# Interface mutations in a minibinder against MraZ

The target was the transcriptional regulator MraZ from *Methylibium petroleiphilum*.

Target sequence: MAEIVFQGASALALDAKGRLAVPARHRDVLGALAQGRLTLTKHPVGCLLVFPRPAWEGFRDKVAALPLRAEGWKRIFLGNAMDVEIDASSRVLVSPELRQAAGLVKDVMLLGMGSHFELWDVQRYQAHEAEVMQQGLPESLGDFSF

Starting binder sequence: SILAEFRPLSNAEFEEQFGIFKEFYLMFREAARMRPGSEEIQEIYEEMRRDYRLLRRLRRYRRGEGPDPSDADRDRERQ

Predicted starting complex, target first:
């Protein structure tokens, strides 16, 4: 069962060291669910995936179950994975490599996606949203009943 | 081949693994639509698309609803 724990968007800024402050509404849940331990990796769409460590372990198991021919998939998710911890100031460091990969400079958007988050550069997010609106709803979402 | 990995699975294992493959296929399909200039994403998506089509045919075959696919069917689709 996928738990819907995290939702909503937070506009944030990276500091000079590449850290972002975890929004206050998520801090207690991340402490309780993950002891402040996260894993970050690339999303093929151009943002970063941010997992509480237990959710990462489930995702990692799914990636490990993929067929042997899936080396490109494994490289994207496993090869770029970085374990981090929320520090005493409630901040998370995003490595220079992951910042470069996702185009993160200063202004970012953290989206709650149920069991994990997406972390976007704001300009990329705006461009992605504009493209999605041009293409219309995906067929799978169109079947979704509210 | 992806057929060789999936053929020996029990029905329950097949449906579980097929569901996982489909989840990632849909993720990369969306990424390929959003990032047409990324050669890496396009290449991954195209390989997944061919494998997904073969797996759908194998799934139909296992249900008695179509012919048994072969690896040659994948190669013809690449042309």
């Amino acid at each position: 069962m996928a738990e819907i724990v995290f939702q909503g968007a937070s506009a944030l800024a990276l500091d000079a060291k590449g850290r972002l402050a975890v929004p206050a509404r998520h801090r207690d849940v991340l402490g309780a669910l993950a002891q402040g331990r996260l894993t970050l990796t690339k999303h093929p769409v151009g943002c970063l995936l941010v997992f509480p460590r237990p959710a990462w372990e489930g995702f990692r198991d799914k990636v490990a179950a993929l067929p042997l021919r899936a080396e490109g998939w494994k490289r994207i998710f496993l090869g770029n994975a970085m374990d981090v911890e929320i520090d005493a100031s409630s901040r998370v460091l995003v490595s220079p490599e992951l910042r470069q990969a996702a185009g993160l400079v200063k202004d970012v958007m953290l989206l709650g996606m149920g069991s994990h988050f997406e972390l976007w550069d704001v300009q990329r997010y705006q461009a992605h949203e504009a493209e999605v609106m041009q293409q219309g709803l995906p067929e799978s979402l169109g079947d979704f009943s509210f | 081949s992806i057929l060789a990995e999936f053929r020996p699975l029990s029905n329950a294992e097949f449906e579980e693994q097929f569901g996982i493959f489909k989840e990632f296929y849909l993720m990369f399909r969306e990424a390929a639509r959003m990032r047409p200039g990324s050669e890496e994403i396009q290449e991954i998506y195209e390989e997944m698309r061919r494998d997904y089509r073969l797996l759908r045919r194998l799934r139909r075959y296992r249900r008695g609803e179509g012919p048994d696919p072969s690896d040659a069917d994948r190669d013809r689709e690449r042309q």

All structures and binding outcomes described here were computed rather than measured.

## Binder helix 2 and its neighbours

The first mutant, Glu5Trp/Met34Asn, ranked level with the starting design, which remained the template (the best design so far, from which each mutant was made). In helix 1, Trp5 still lay against target Pro67 but lost the glutamate's hydrogen bond to the Leu68 backbone. In helix 2, Met34 had touched target Val45, His128 and Glu131, whereas the shorter asparagine reached only Glu131.

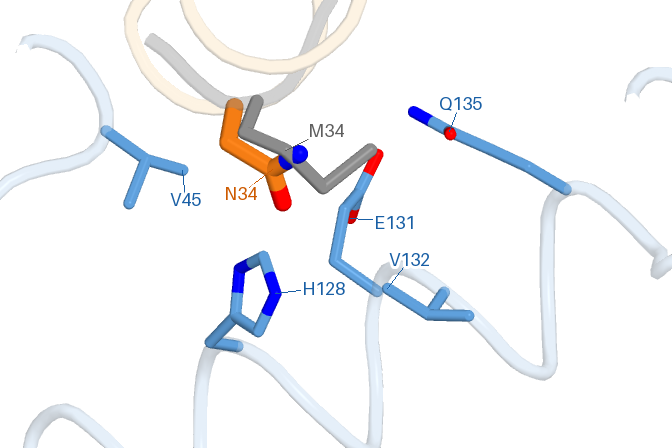
Met34Asn near target Val45, His128 and Glu131, with the old side chain gray, the new one orange and target residues blue. Dashes in these pictures mark polar contacts in a single prediction; the text follows the consensus of the predictions, so the two can differ.

Phe21Val/Ala31Gly/Arg35Gln/Ile44Thr left predicted binding essentially unchanged and was not retained. Binder position 21 exchanged target Pro67 and Trp73 for Leu68, and Gly31 largely lost the alanine's packing against target Pro44 and Val45. Gln35 preserved a hydrogen bond to the target Pro44 backbone, and Thr44 still met target Gly72 and Trp73, which may explain the tolerance.

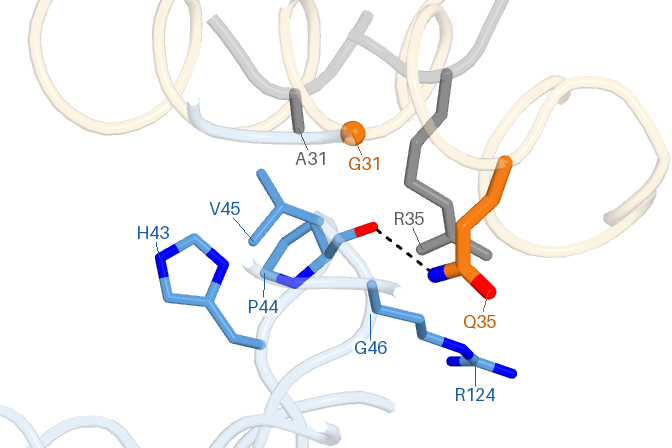
Arg35Gln and Ala31Gly beside target Pro44, Val45 and Gly46.

Phe28Ala/Met34Phe was predicted to impair binding. Binder Phe28 had covered a hydrophobic target patch formed by Pro44, Trp73, Ile76 and Phe77, of which alanine reached only Trp73. Phe34 meanwhile traded target Val45 for Ala127. Either mutation could have been responsible.

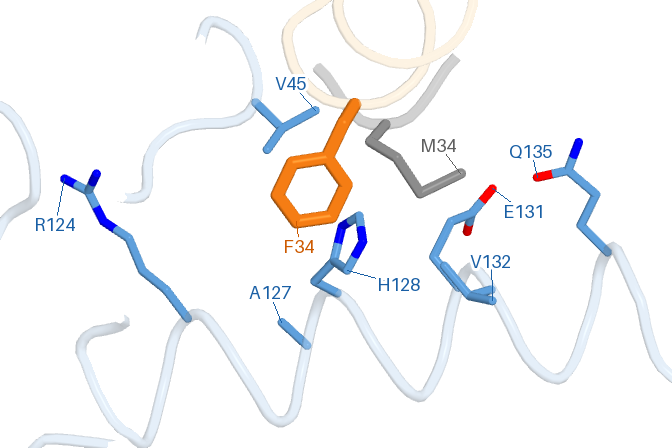
Met34Phe with target Val45, Ala127, His128 and Glu131.

The Gln17Phe/Glu30Lys mutant ranked below the template. Both residues at binder position 17 merely grazed target Ala65. Glu30 had made little contact, whereas Lys30 rested on target Val45 and His128 and hydrogen-bonded to the latter. These added contacts did not explain the decline.

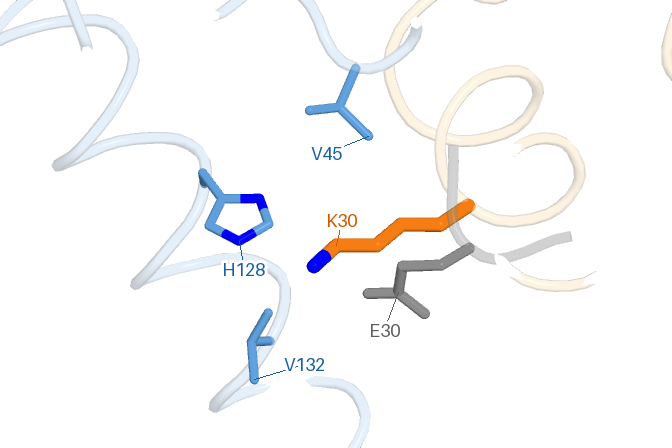
Glu30Lys near target Val45, His128 and Val132.

With Met34Phe/Arg35Gln, the ranking scarcely moved and the template was kept. Phe34 retained the methionine's partners and added target Val132. In the following loop, Gln35 lost contact with target Val45 but still bonded to the Pro44 backbone, as an amide, like arginine, can donate a hydrogen bond.

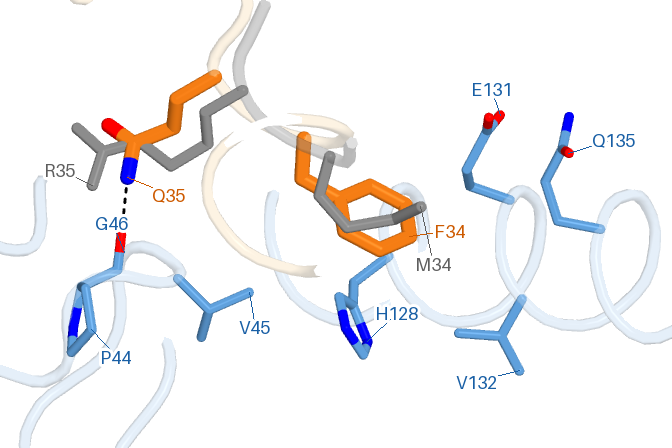
Met34Phe and Arg35Gln with target Pro44, Val45, His128 and Val132.

## The target's Pro67 loop and nearby helices

Phe6Tyr/Gln17Arg/Ile44Thr/Arg74Tyr was predicted to improve binding and became the template. Tyr6 sat more closely against target Pro67 than Phe6 had, and the longer Arg17 formed a hydrogen bond to the backbone of target Ala65. In helix 3, Thr44 stayed against target Trp73. In helix 4, Tyr74 removed a positive charge from beside target Arg69, plausibly relieving repulsion, although no single mutation could be credited.

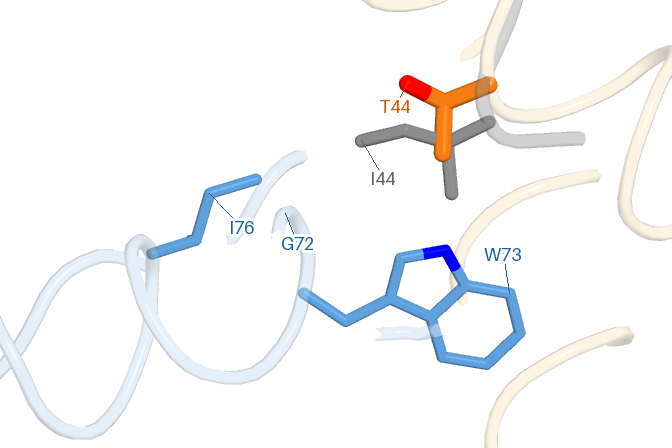
Ile44Thr beside target Gly72, Trp73 and Ile76.

Ile2Leu/Glu30Phe/Met34Phe/Arg35Ile ranked lower than this new template. Leu2 maintained contact with target Pro67, and both phenylalanines spread over the surface around target Val45 and His128. However, the hydrogen bonds from Glu30 to target His128 and from Arg35 to the target Pro44 backbone disappeared. The extra nonpolar packing may not have compensated for losing both.

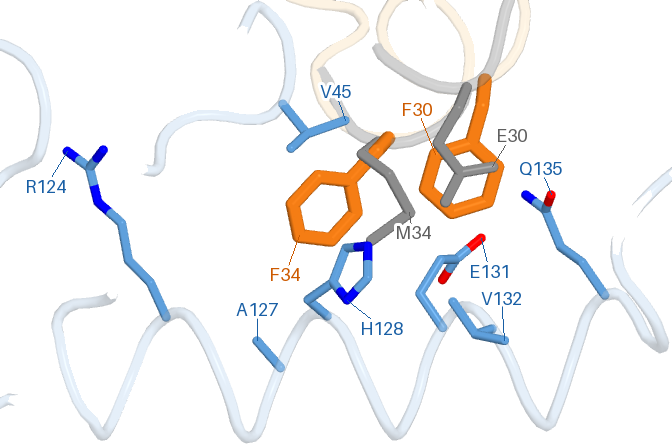
Met34Phe and Glu30Phe near target Val45, His128, Glu131 and Val132.

Phe21Val/Phe28Gly ranked slightly higher and was carried forward. Val21 kept target Pro67 but no longer reached Trp73, and Gly28 gave up nearly all of the phenylalanine's contacts. Binder Met27 now met target Trp73, and binder Ile20 met target Leu66. Such repacking may have offset the missing rings, but Met27 had also reached Trp73 in Phe28Ala/Met34Phe, so that contact alone did not explain the gain.

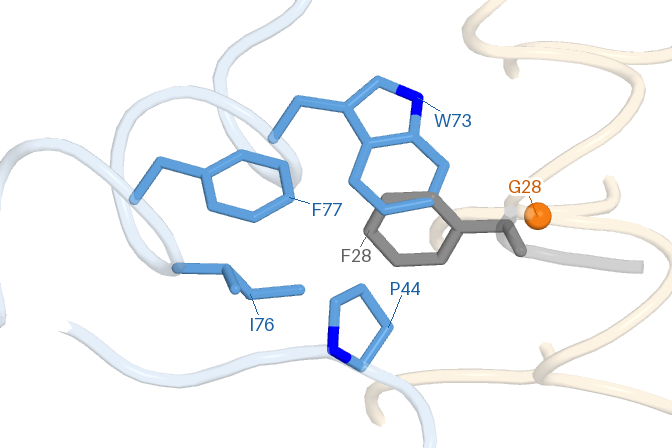
Phe28Gly with target Pro44, Trp73, Ile76 and Phe77.

Val21His/Thr44Ile was predicted to impair binding severely. In the template, Val21 touched target Pro67, and Thr44 touched target Gly72 and Trp73. The mutant could not be placed reliably on the target, leaving its contacts unknown. A polar histidine may have suited the proline surface poorly, or isoleucine, present in the starting design, may have fitted this altered background less well.

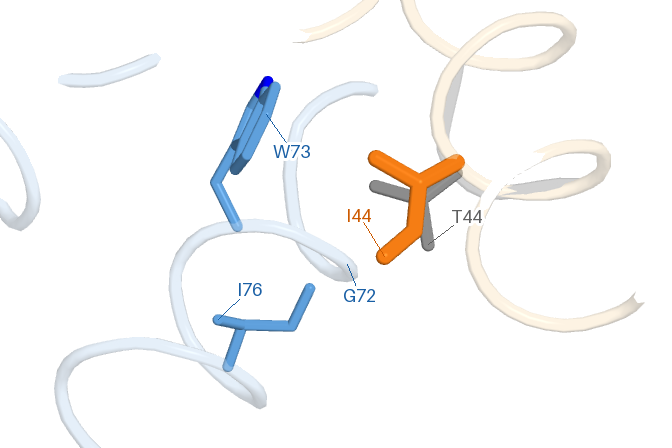
Thr44Ile near target Gly72, Trp73 and Ile76.

Tyr6Phe/Met34Phe ranked below the template. Without its hydroxyl, binder residue 6 still lay on target Pro67, while Phe34 added target Val132 and Gln135 to His128 and Glu131. The contacts offered no clear cause, although none of the mutants carrying Phe34 had outranked its template.

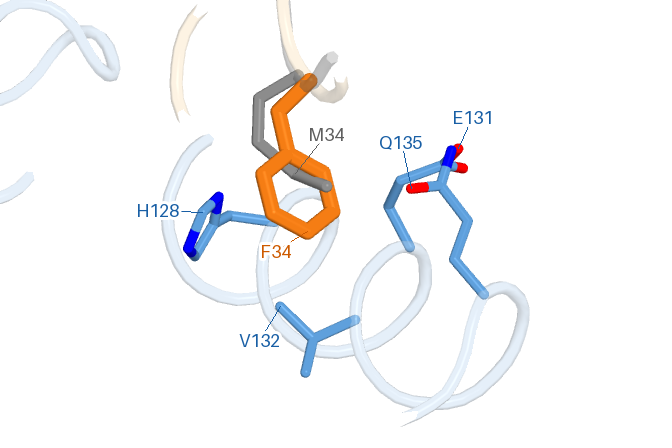
Met34Phe beside target His128, Glu131, Val132 and Gln135.

## The target surface around Phe59 and Lys62

Phe24Thr/Glu40Ala was predicted to impair binding. From helix 2, Phe24 had contacted target Phe59, Val63, Leu66, Trp73 and Phe77, but the small threonine reached only Leu66 and Trp73. In helix 3, Ala40 lost the glutamate's salt bridge to target Lys42 and its packing against Ile76. Reduced hydrophobic burial and the missing charge pair were both plausible causes.

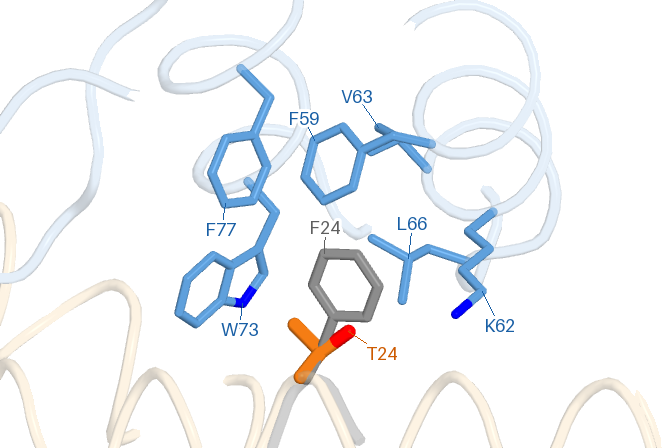
Phe24Thr among target Phe59, Val63, Leu66, Trp73 and Phe77.

The Val21Arg/Phe24Ile/Gly28Ser/Met34Glu mutant ranked far lower. No dependable model of its complex emerged, so explanations rested on the template. There, arginine would bring a charge beside target Pro67, isoleucine would replace the ring in the hydrophobic patch, serine would add a hydroxyl near target Trp73, and glutamate would face the like charge of target Glu131.

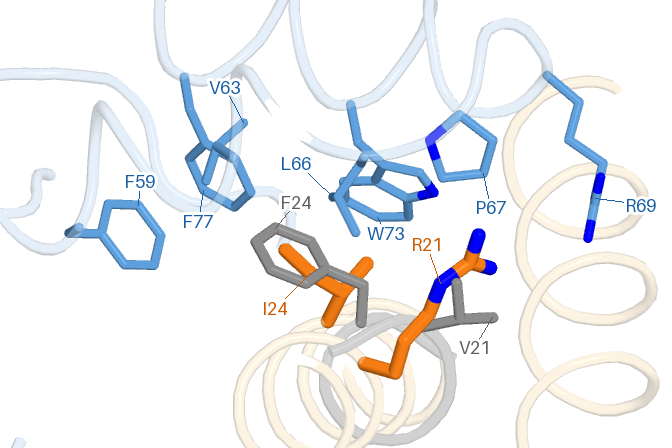
Phe24Ile and Val21Arg with target Phe59, Leu66, Pro67 and Trp73.

For Tyr6Val/Ile20Asp/Glu23Tyr/Met34Ser, predicted binding was greatly impaired. Val6 fell short of target Pro67, and binder Glu5 lost its hydrogen bond to target Leu68. Tyr23 gave up the salt bridge to target Lys62, which Asp20 took over while losing contact with Leu66. Ser34 hydrogen-bonded to target His128 in place of the methionine's packing. The new polar contacts apparently could not replace those lost.

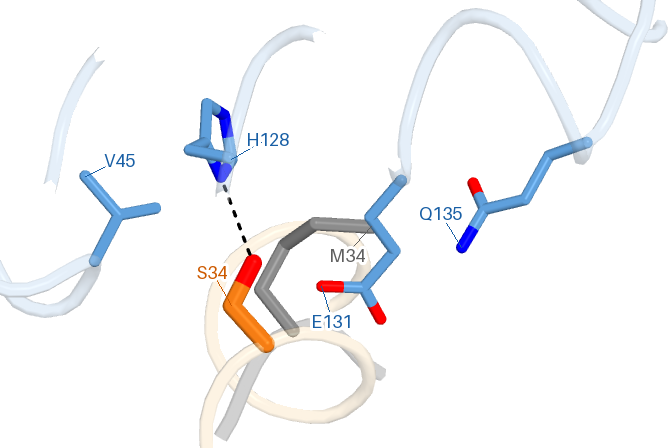
Met34Ser near target Val45, His128 and Glu131.

## Target backbone at Pro44 and Gly72

Ala31Gly/Arg35Gln was predicted to improve binding slightly and became the template. Gly31 only brushed target Pro44, where alanine had packed. Gln35 preserved the arginine's hydrogen bond to that proline's backbone and its contacts with target Val45 and Gly46, while removing a positive charge near target Arg124. Reduced repulsion may have helped in this background, although the two mutations were not tested singly.

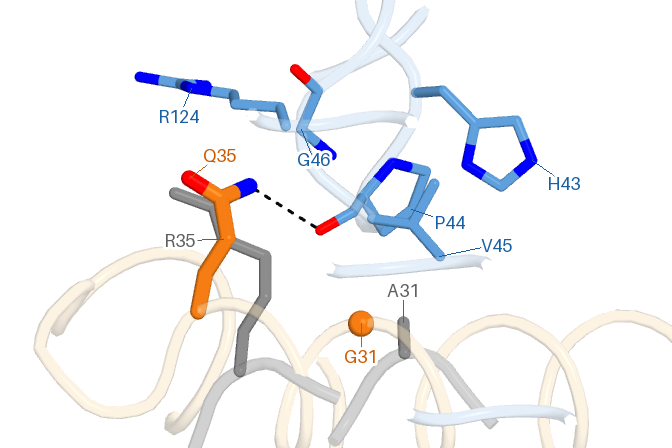
Arg35Gln and Ala31Gly with target Pro44, Val45, Gly46 and Arg124.

Met34His/Thr44Asn ranked on a par with the template and was not adopted. His34 kept target His128 and Glu131 but lost Val45. Asn44 retained the threonine's packing against target Gly72, Trp73 and Ile76, adding hydrogen bonds to the Gly72 backbone and, through its own backbone, to Trp73. The cost of stripping water from polar groups may have cancelled any benefit.

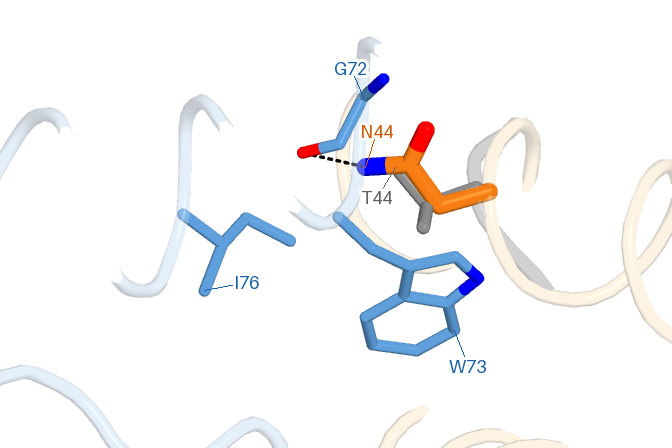
Thr44Asn beside target Gly72, Trp73 and Ile76.

## The interface as a whole

The best design carried Phe6Tyr/Gln17Arg/Phe21Val/Phe28Gly/Ala31Gly/Arg35Gln/Ile44Thr/Arg74Tyr. It ranked far higher than the starting design, and its interface was predicted with confidence.

Final binder sequence: SILAEYRPLSNAEFEERFGIVKEFYLMGREGARMQPGSEEIQETYEEMRRDYRLLRRLRRYRRGEGPDPSDADYDRERQ

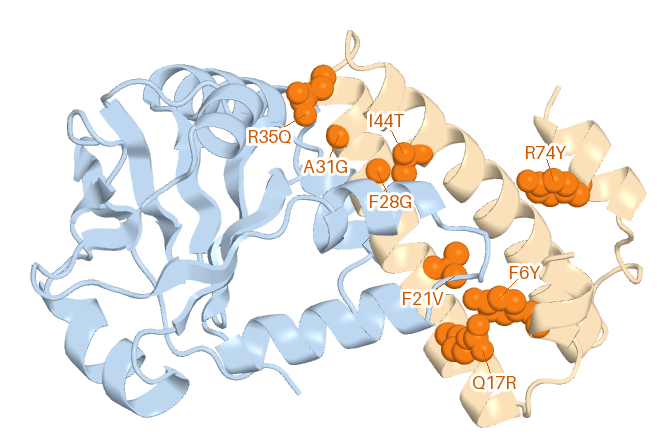
The final complex, with the target pale blue, the binder pale orange and side chains differing from the start as orange spheres.

The predictions favoured a hydrophobic centre, with aromatic Phe24 against target Phe59, Val63, Leu66, Trp73 and Phe77, flanked by the binder's aliphatic Ile20 and Met27. Binder Ile2, Tyr6 and Val21 covered target Pro67, and Thr44 and Met48 lay against target Trp73. Glycine sufficed at binder positions 28 and 31.

Around this centre, they favoured complementary charges, pairing binder Glu23, Arg33, Glu40 and Asp51 with target Lys62, Glu131, Lys42 and Arg69, respectively. Polar side chains at binder positions 5, 17 and 35 supplied hydrogen bonds to the target backbone, and neutral residues at 35 and 74 avoided like charges near target arginines.

Because mutations were always combined, the features to avoid remained inferences. On the binder, the predictions disfavoured shrinking Phe24, placing histidine or arginine at position 21, introducing phenylalanine at position 34, and giving up the packing at positions 6 and 20.